Mutating a minibinder against TrmO

Target, the tRNA methyltransferase TrmO from Thermotogota: MNIQYKPIGIVHSPYVEKSQAPRQGVLNEKHEFVIEVFQDFSEGLDGIEQYDYLIVLCHFHQSQFKGLKIFPHGSSEKRGVFATRSPNHPNPIAFSVAKLIRREGNSLIVKCMDAINGTPVLDIKPYIPSLDSKP

Starting binder, 65 residues: MSEAERRRRRRQYAPIFRFLAFARRRMLKGNEEKYRELRREAVRLMKKGVSPADAWDEILRLLRR

The two are predicted to dock like this:
């Protein structure tokens, strides 16, 4: 079995390194980010403006997988990677719930992201509270 | 301020200038005067020592006008 994805876009941000970006555990409403959606996928944006929040899946293109157990931030005990949101995953996929501020053509201006500049976007989905928000 | 510090600032602002080039092509729809305004402001902020994150916010705010 072989699984291959292609990027549909790229993130524009002022951050060149992960250490400069806000930590993901806090919704970052201070800075805006620009998601560029490539022209070939532009029709996929039709109707997107009706949503306040989007699920954005990105590739952690600078991540290297180092094993199935890690020390979570602030912990002295290792935890399995699937019980973390660490980039250290066999498939380093970043999951963000981004606040959609506005659309300019094929560009989405959003808040609540922490991606570094140049991060490839794999997919965008609407955040639907009745489906995605669980007690 | 040394030449090395000026080169460091330019490198830190590179994402902003690359974004402005992207915006010129895809967002500004031929509005070359707006592009030049945004670029002058980015240069001004860089020379004042404004952090790239704060400069980014200002550039996006001005892009919106």
């Amino acid at each position: 079995m072989n699984i291959q994805y292609k990027p549909i876009g790229i993130v524009h941000s002022p951050y060149v390194e992960k250490s400069q970006a806000p930590r993901q555990g806090v919704l970052n409403e201070k800075h805006e980010f620009v998601i560029e959606v490539f022209q070939d996928f532009s029709e996929g944006l039709d109707g997107i403006e009706q949503y306040d929040y989007l699920i954005v899946l990105c590739h952690f293109h600078q991540s290297q997988f180092k094993g199935l157990k890690i020390f979570p931030h602030g912990s002295s005990e290792k935890r399995g990677v699937f019980a973390t949101r660490s980039p250290n995953h066999p498939n380093p996929i970043a999951f963000s719930v981004a606040k959609l501020i506005r659309r300019e053509g094929n560009s989405l201006i959003v808040k609540c992201m922490d991606a570094i500049n140049g991060t490839p976007v794999l997919d965008i989905k609407p955040y639907i509270p009745s489906l995605d928000s669980k007690p | 301020m040394s030449e090395a510090e000026r080169r460091r600032r330019r490198r830190q602002y590179a994402p902003i200038f690359r974004f402005l080039a992207f915006a010129r092509r895809r967002m500004l729809k031929g509005n070359e005067e707006k592009y030049r305004e945004l670029r002058r402001e980015a240069v001004r902020l860089m020379k004042k020592g404004v952090s790239p994150a704060d400069a980014w916010d200002e550039i996006l705010r001005l892009l919106r006008r």

The site combines target strand residues, including H12, V34, E36 and S107, with loops around P14 and H31. Binder helices 1 and 3 face it. All structures and outcomes here are computed, not measured. Each variant mutates the reference, the best binder so far, and its mutations are kept only if it comes out ahead.

1. Binder M27 rests against target E104 and S107, while D57 hydrogen-bonds to target H31. What does M27N+D57H do? Predicted affinity decreases sharply. N27 hardly reaches the old partners, and H57 only grazes target K30. Lost packing, the lost hydrogen bond or both could be responsible.

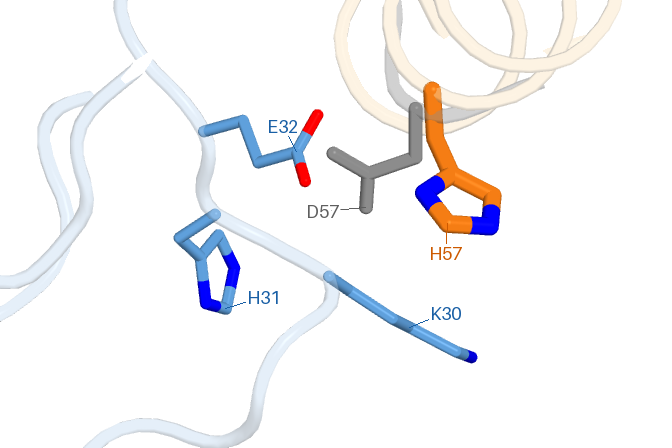
D57H near target K30, H31 and E32, with the old side chain gray, the new one orange and target residues blue. In every panel, a dashed line is a polar contact in that particular model; the text follows the consensus of the predictions, so the two can differ.

2. In helix 1, F22 lies against target H12 and E36. How does F22L fare? It comes out behind in the prediction. Leucine keeps both partners, but binder M27 loses target S107. A flat ring probably fits here better than a branched chain.

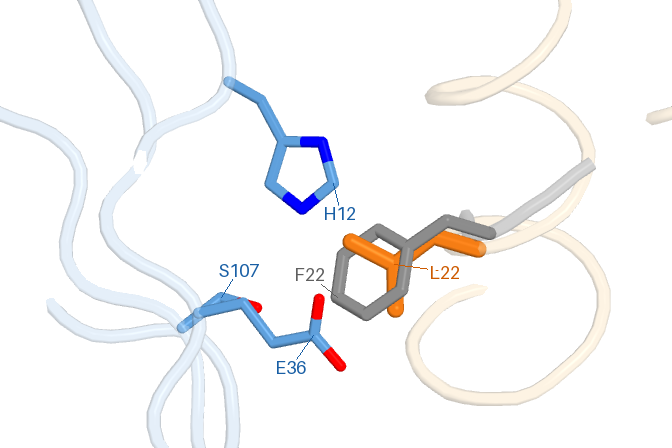
F22L with target H12, E36 and S107.

3. Binder A23 has no steady target contact; W56 covers target H12, S13 and P14 and hydrogen-bonds to the E32 backbone. What follows from A23L+W56F? The pair is predicted to be tolerated. L23 makes no lasting contact, while F56 loses the hydrogen bond but also packs on target E32, F33 and V34. Binder A53 settles against target P14, Y15 and H31, so extra packing may compensate.

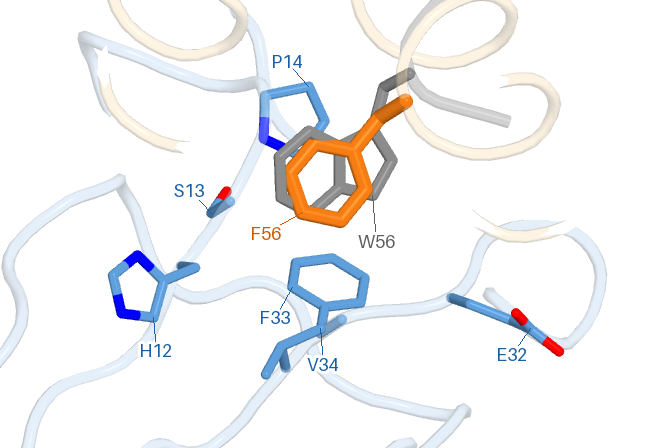
W56F with target H12, S13, P14 and E32 to V34.

4. What if W56, in that same helix 3 position over target H12 to P14, is mutated alone, as W56T? The calculation strongly disfavors it and cannot place the binder reliably. Threonine is probably too small to replace the ring's broad surface.

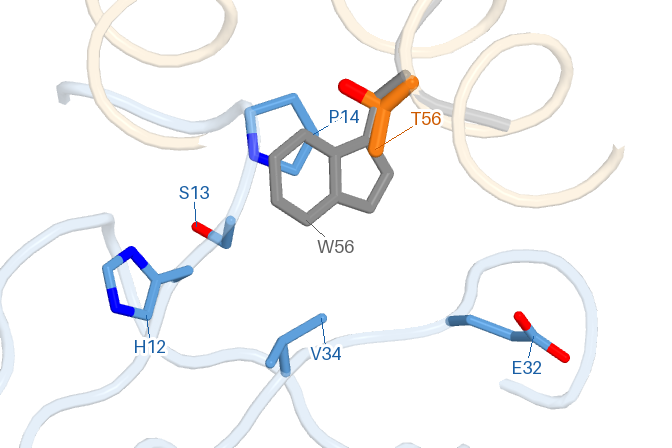
W56T superimposed on the reference pose, with target H12, S13, P14, E32 and V34.

5. Does M27F alter the outcome, given methionine's packing on target E104 and S107? Predicted affinity is essentially unchanged. Phenylalanine keeps both contacts, though binder L60 loses target V34. Either large nonpolar side chain seems to serve.

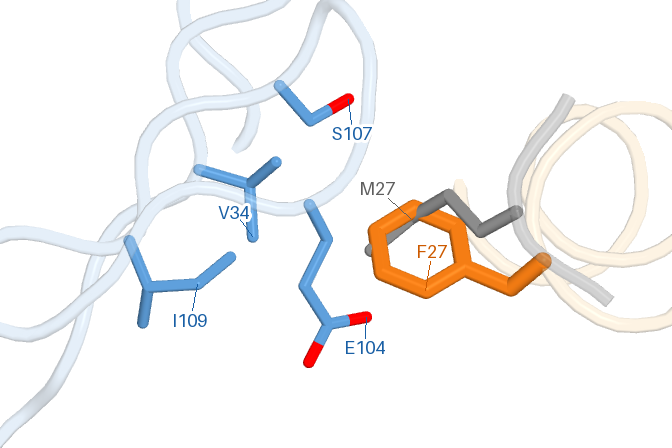
M27F with target V34, E104, S107 and I109.

6. F22Y adds a hydroxyl to the ring lying on target H12 and E36. What is the effect? Predicted affinity increases, and this variant becomes the reference. Y22 keeps the packing and hydrogen-bonds to target S107, which plausibly outweighs binder L60 losing contact with target V34.

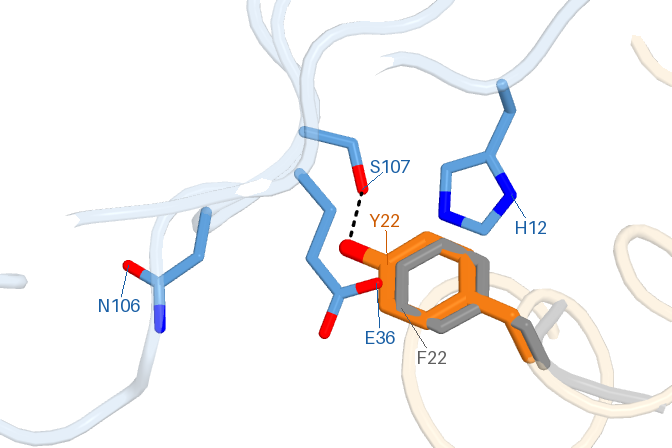
F22Y with target H12, E36, N106 and S107.

7. Binder M27 touches target E104 and S107, and R64 lies against the like-charged target R102. How does M27F+R64S compare? It is disfavored by the calculation. F27 additionally reaches target I109, while S64 scarcely meets R102. M27F was tolerated earlier, which casts suspicion on R64S or the combination, but the contacts offer no clear explanation.

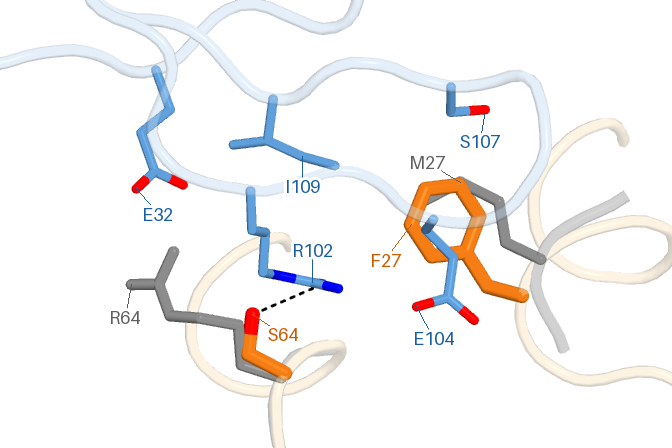
M27F+R64S with target E32, R102, E104, S107 and I109.

8. In helix 3, A53 brushes target P14, Y15 and H31, and D57 hydrogen-bonds to H31. Where does A53L+D57G land? It comes out level in the prediction. L53 packs against those loop residues, while G57 has no steady contact. New packing may offset the lost bond.

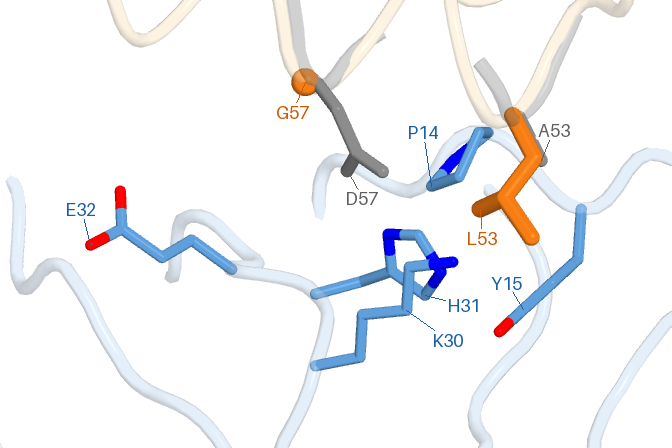
A53L+D57G with target P14, Y15, K30, H31 and E32.

9. Binder P15 sits against target P14, V16 and N117, with R64 beside target R102. What about P15R+R64Y? The pair is predicted to be severely damaging. R15 keeps proline's partners, and Y64 moves onto target E104 and I109. Binder Y22 trades its S107 hydrogen bond for one to target E36, and F19 loses target V34. Either bulky substitution might be displacing helix 1.

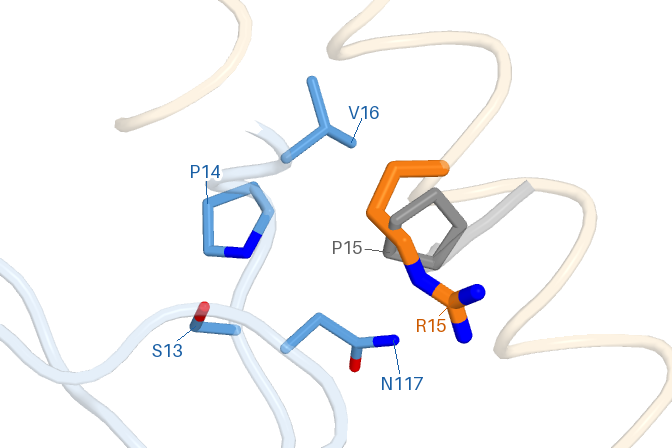
P15R with target S13, P14, V16 and N117.

10. L45, in binder helix 2, has no steady target contact. Does L45M matter? The prediction hardly moves. Methionine also stays clear of the target, as expected for a conservative swap outside the interface.

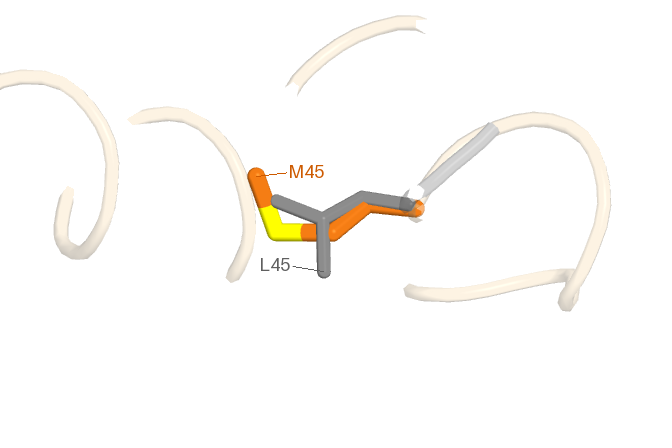
L45M, with no target residue near enough to draw.

11. Binder Y22 contacts target H12, E36 and S107; W56 covers target H12 to P14 and bonds to the E32 backbone. What happens with Y22H+W56Y? It falls far behind in the prediction, with no dependable binding arrangement. Shrinking both rings beside H12 may remove too much packing, though their effects cannot be separated.

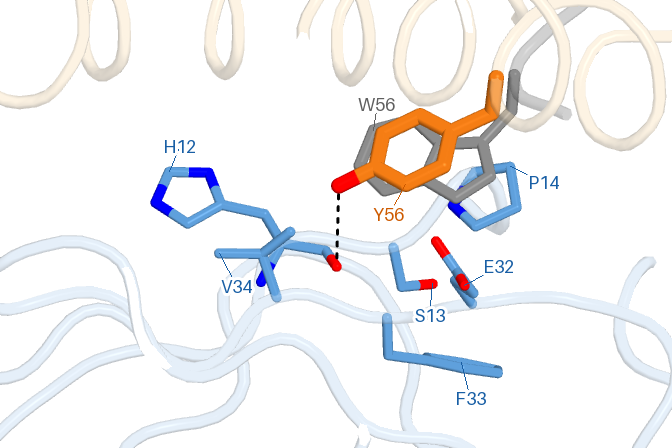
W56Y with target H12, S13, P14 and E32 to V34.

12. Binder R26 hydrogen-bonds to target Q39, and A53 lightly touches target P14, Y15 and H31. How is R26K+A53G received? The calculation shows no real preference. K26 loses the bond, G53 still skims the loops, and binder L60 regains target V34. Neither original side chain appears essential.

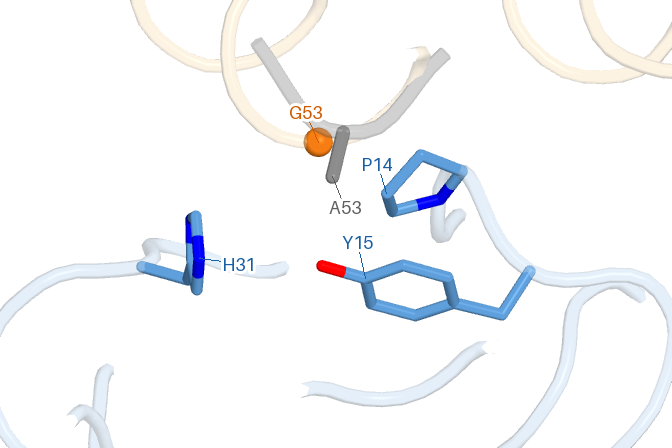
A53G with target P14, Y15 and H31.

13. P15, within helix 1, presses on target P14, V16 and N117. What does P15A bring? It is predicted to be advantageous and joins F22Y in the reference. A15 keeps only N117, but binder R8 gains a salt bridge to target E17, and R11 packs on target V16. Binder R64 also moves away from target R102. Alanine suits helices better than proline and may let this one seat more comfortably.

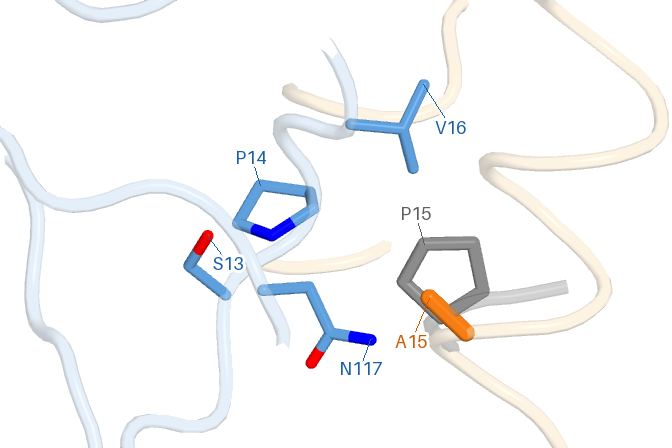
P15A with target S13, P14, V16 and N117.

14. Binder L60 packs on target E32 and V34, and R64 now forms a salt bridge with E32. What is the result of L60M+R64S? The calculation favors the pair, and both mutations enter the reference. M60 spans target V34 and I109, while S64 gives up the bridge and just grazes target R102. Flexible methionine may suit this nonpolar patch, but neither mutation can be credited alone.

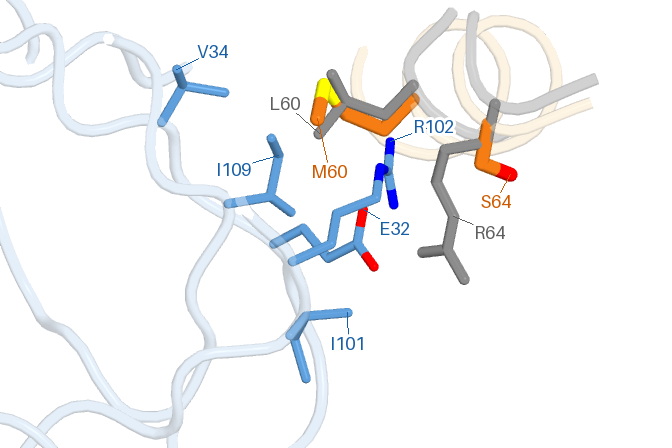
L60M+R64S with target E32, V34, I101, R102 and I109.

15. F19, in helix 1, covers target H12 and V34. How does F19M perform? Predicted affinity stays about the same. M19 keeps H12, and binder Y22 picks up V34. The position apparently accepts a nonpolar side chain without a ring.

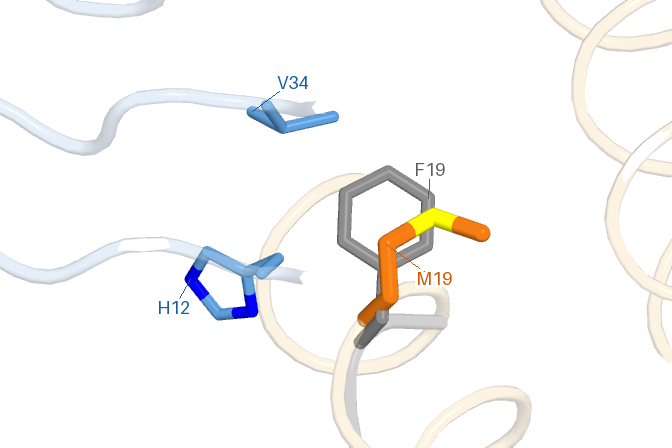
F19M with target H12 and V34.

16. Binder R8 lies along target E17 and Q20, and A15 touches target N117. What does R8H+A15K yield? There is a large decrease in predicted affinity. H8 keeps the same neighbors and K15 adds target V16, so lost contacts do not explain it. As with P15R, a long cationic side chain may fit poorly at 15, though losing arginine's charge near E17 could also matter.

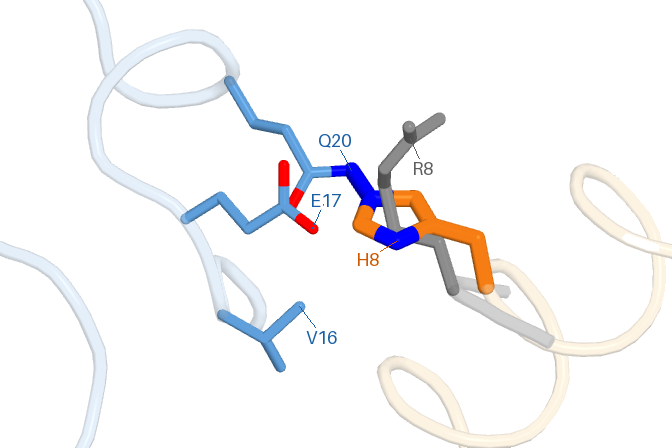
R8H with target V16, E17 and Q20.

17. F19Y puts a hydroxyl on the ring covering target H12 and V34. How does it compare? The calculation disfavors it heavily. Y19 keeps both contacts but gains no hydrogen bond to the target, and binder M27 loses target S107. Since methionine is tolerated, the likely cost is an unpartnered polar group in nonpolar surroundings.

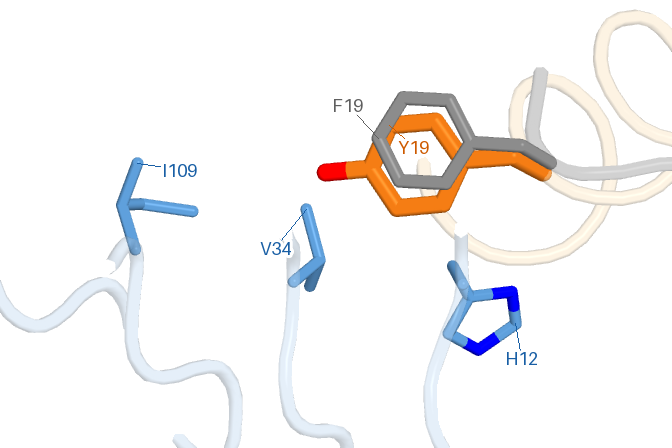
F19Y with target H12, V34 and I109.

18. With F19 on target H12 and V34, and M60 on target V34 and I109, what does F19Y+M60K do? It comes out far behind in the prediction. Y19 packs as before, while K60 leaves I109 for target E32 without forming a salt bridge. F19Y alone already causes a large predicted loss, so lysine's own effect is unclear.

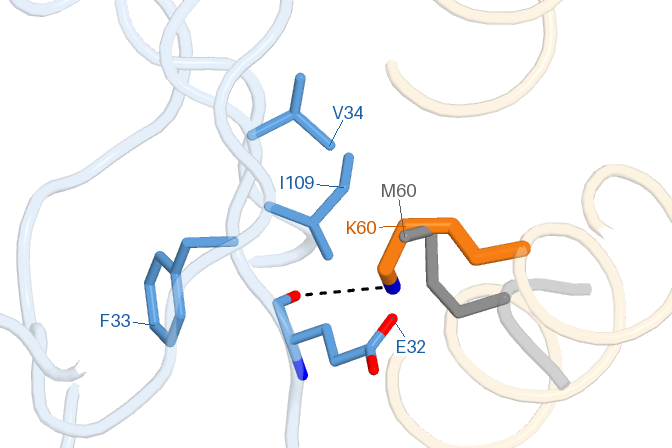
M60K with target E32, F33, V34 and I109.

19. Binder W56 packs on target H12, S13, P14 and V34 and hydrogen-bonds to the E32 backbone. How does W56F fare alone? Predicted affinity decreases. F56 retains only P14 and cannot donate the hydrogen bond. The wider packing seen with A23L+W56F is absent, suggesting that phenylalanine's fit depends on the rest of the binder.

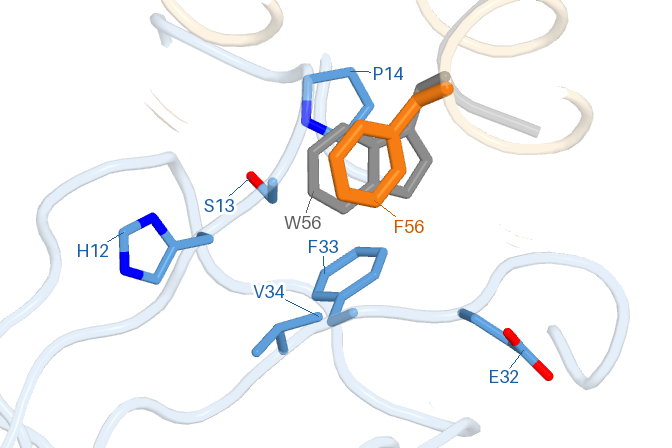
W56F with target H12, S13, P14 and E32 to V34.

The best design carries P15A+F22Y+L60M+R64S. It comes out far ahead of the start in the prediction, with a confidently modelled interface.

Final binder: MSEAERRRRRRQYAAIFRFLAYARRRMLKGNEEKYRELRREAVRLMKKGVSPADAWDEIMRLLSR

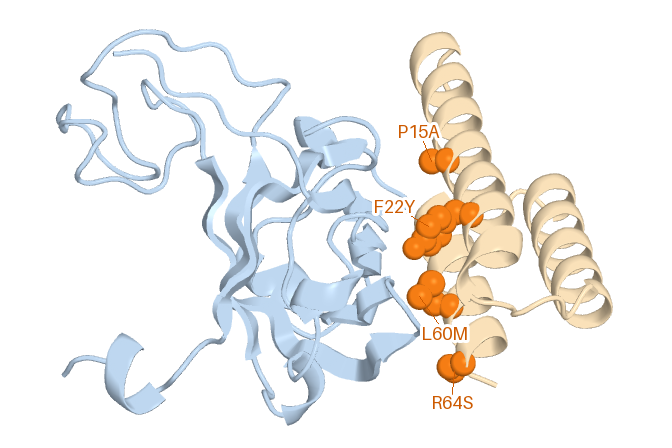
The final complex, with the target pale blue, the binder pale orange and side chains that differ from the start as orange spheres.

The predictions favor a binder that surrounds target H12 and V34 with large side chains at 19, 22 and 56. Position 19 suits nonpolar phenylalanine or methionine. Position 22 suits tyrosine, whose hydroxyl reaches target S107. At 56, tryptophan is the most dependable choice, combining broad packing with a hydrogen bond to the target E32 backbone.

Around this center, the calculation favors alanine at binder 15, with R8 and R11 lying near target E17, and methionine at 60 over target V34 and I109, paired with serine at 64. Methionine or phenylalanine serves at 27. D57 bonds to target H31 but can be given up alongside A53L, and positions 26, 45 and 53 accept the changes tried.

The predictions argue against tyrosine at 19, leucine at 22 and a small side chain at 56. Long cationic residues at 15 also look unfavorable, although they were tried only alongside other mutations.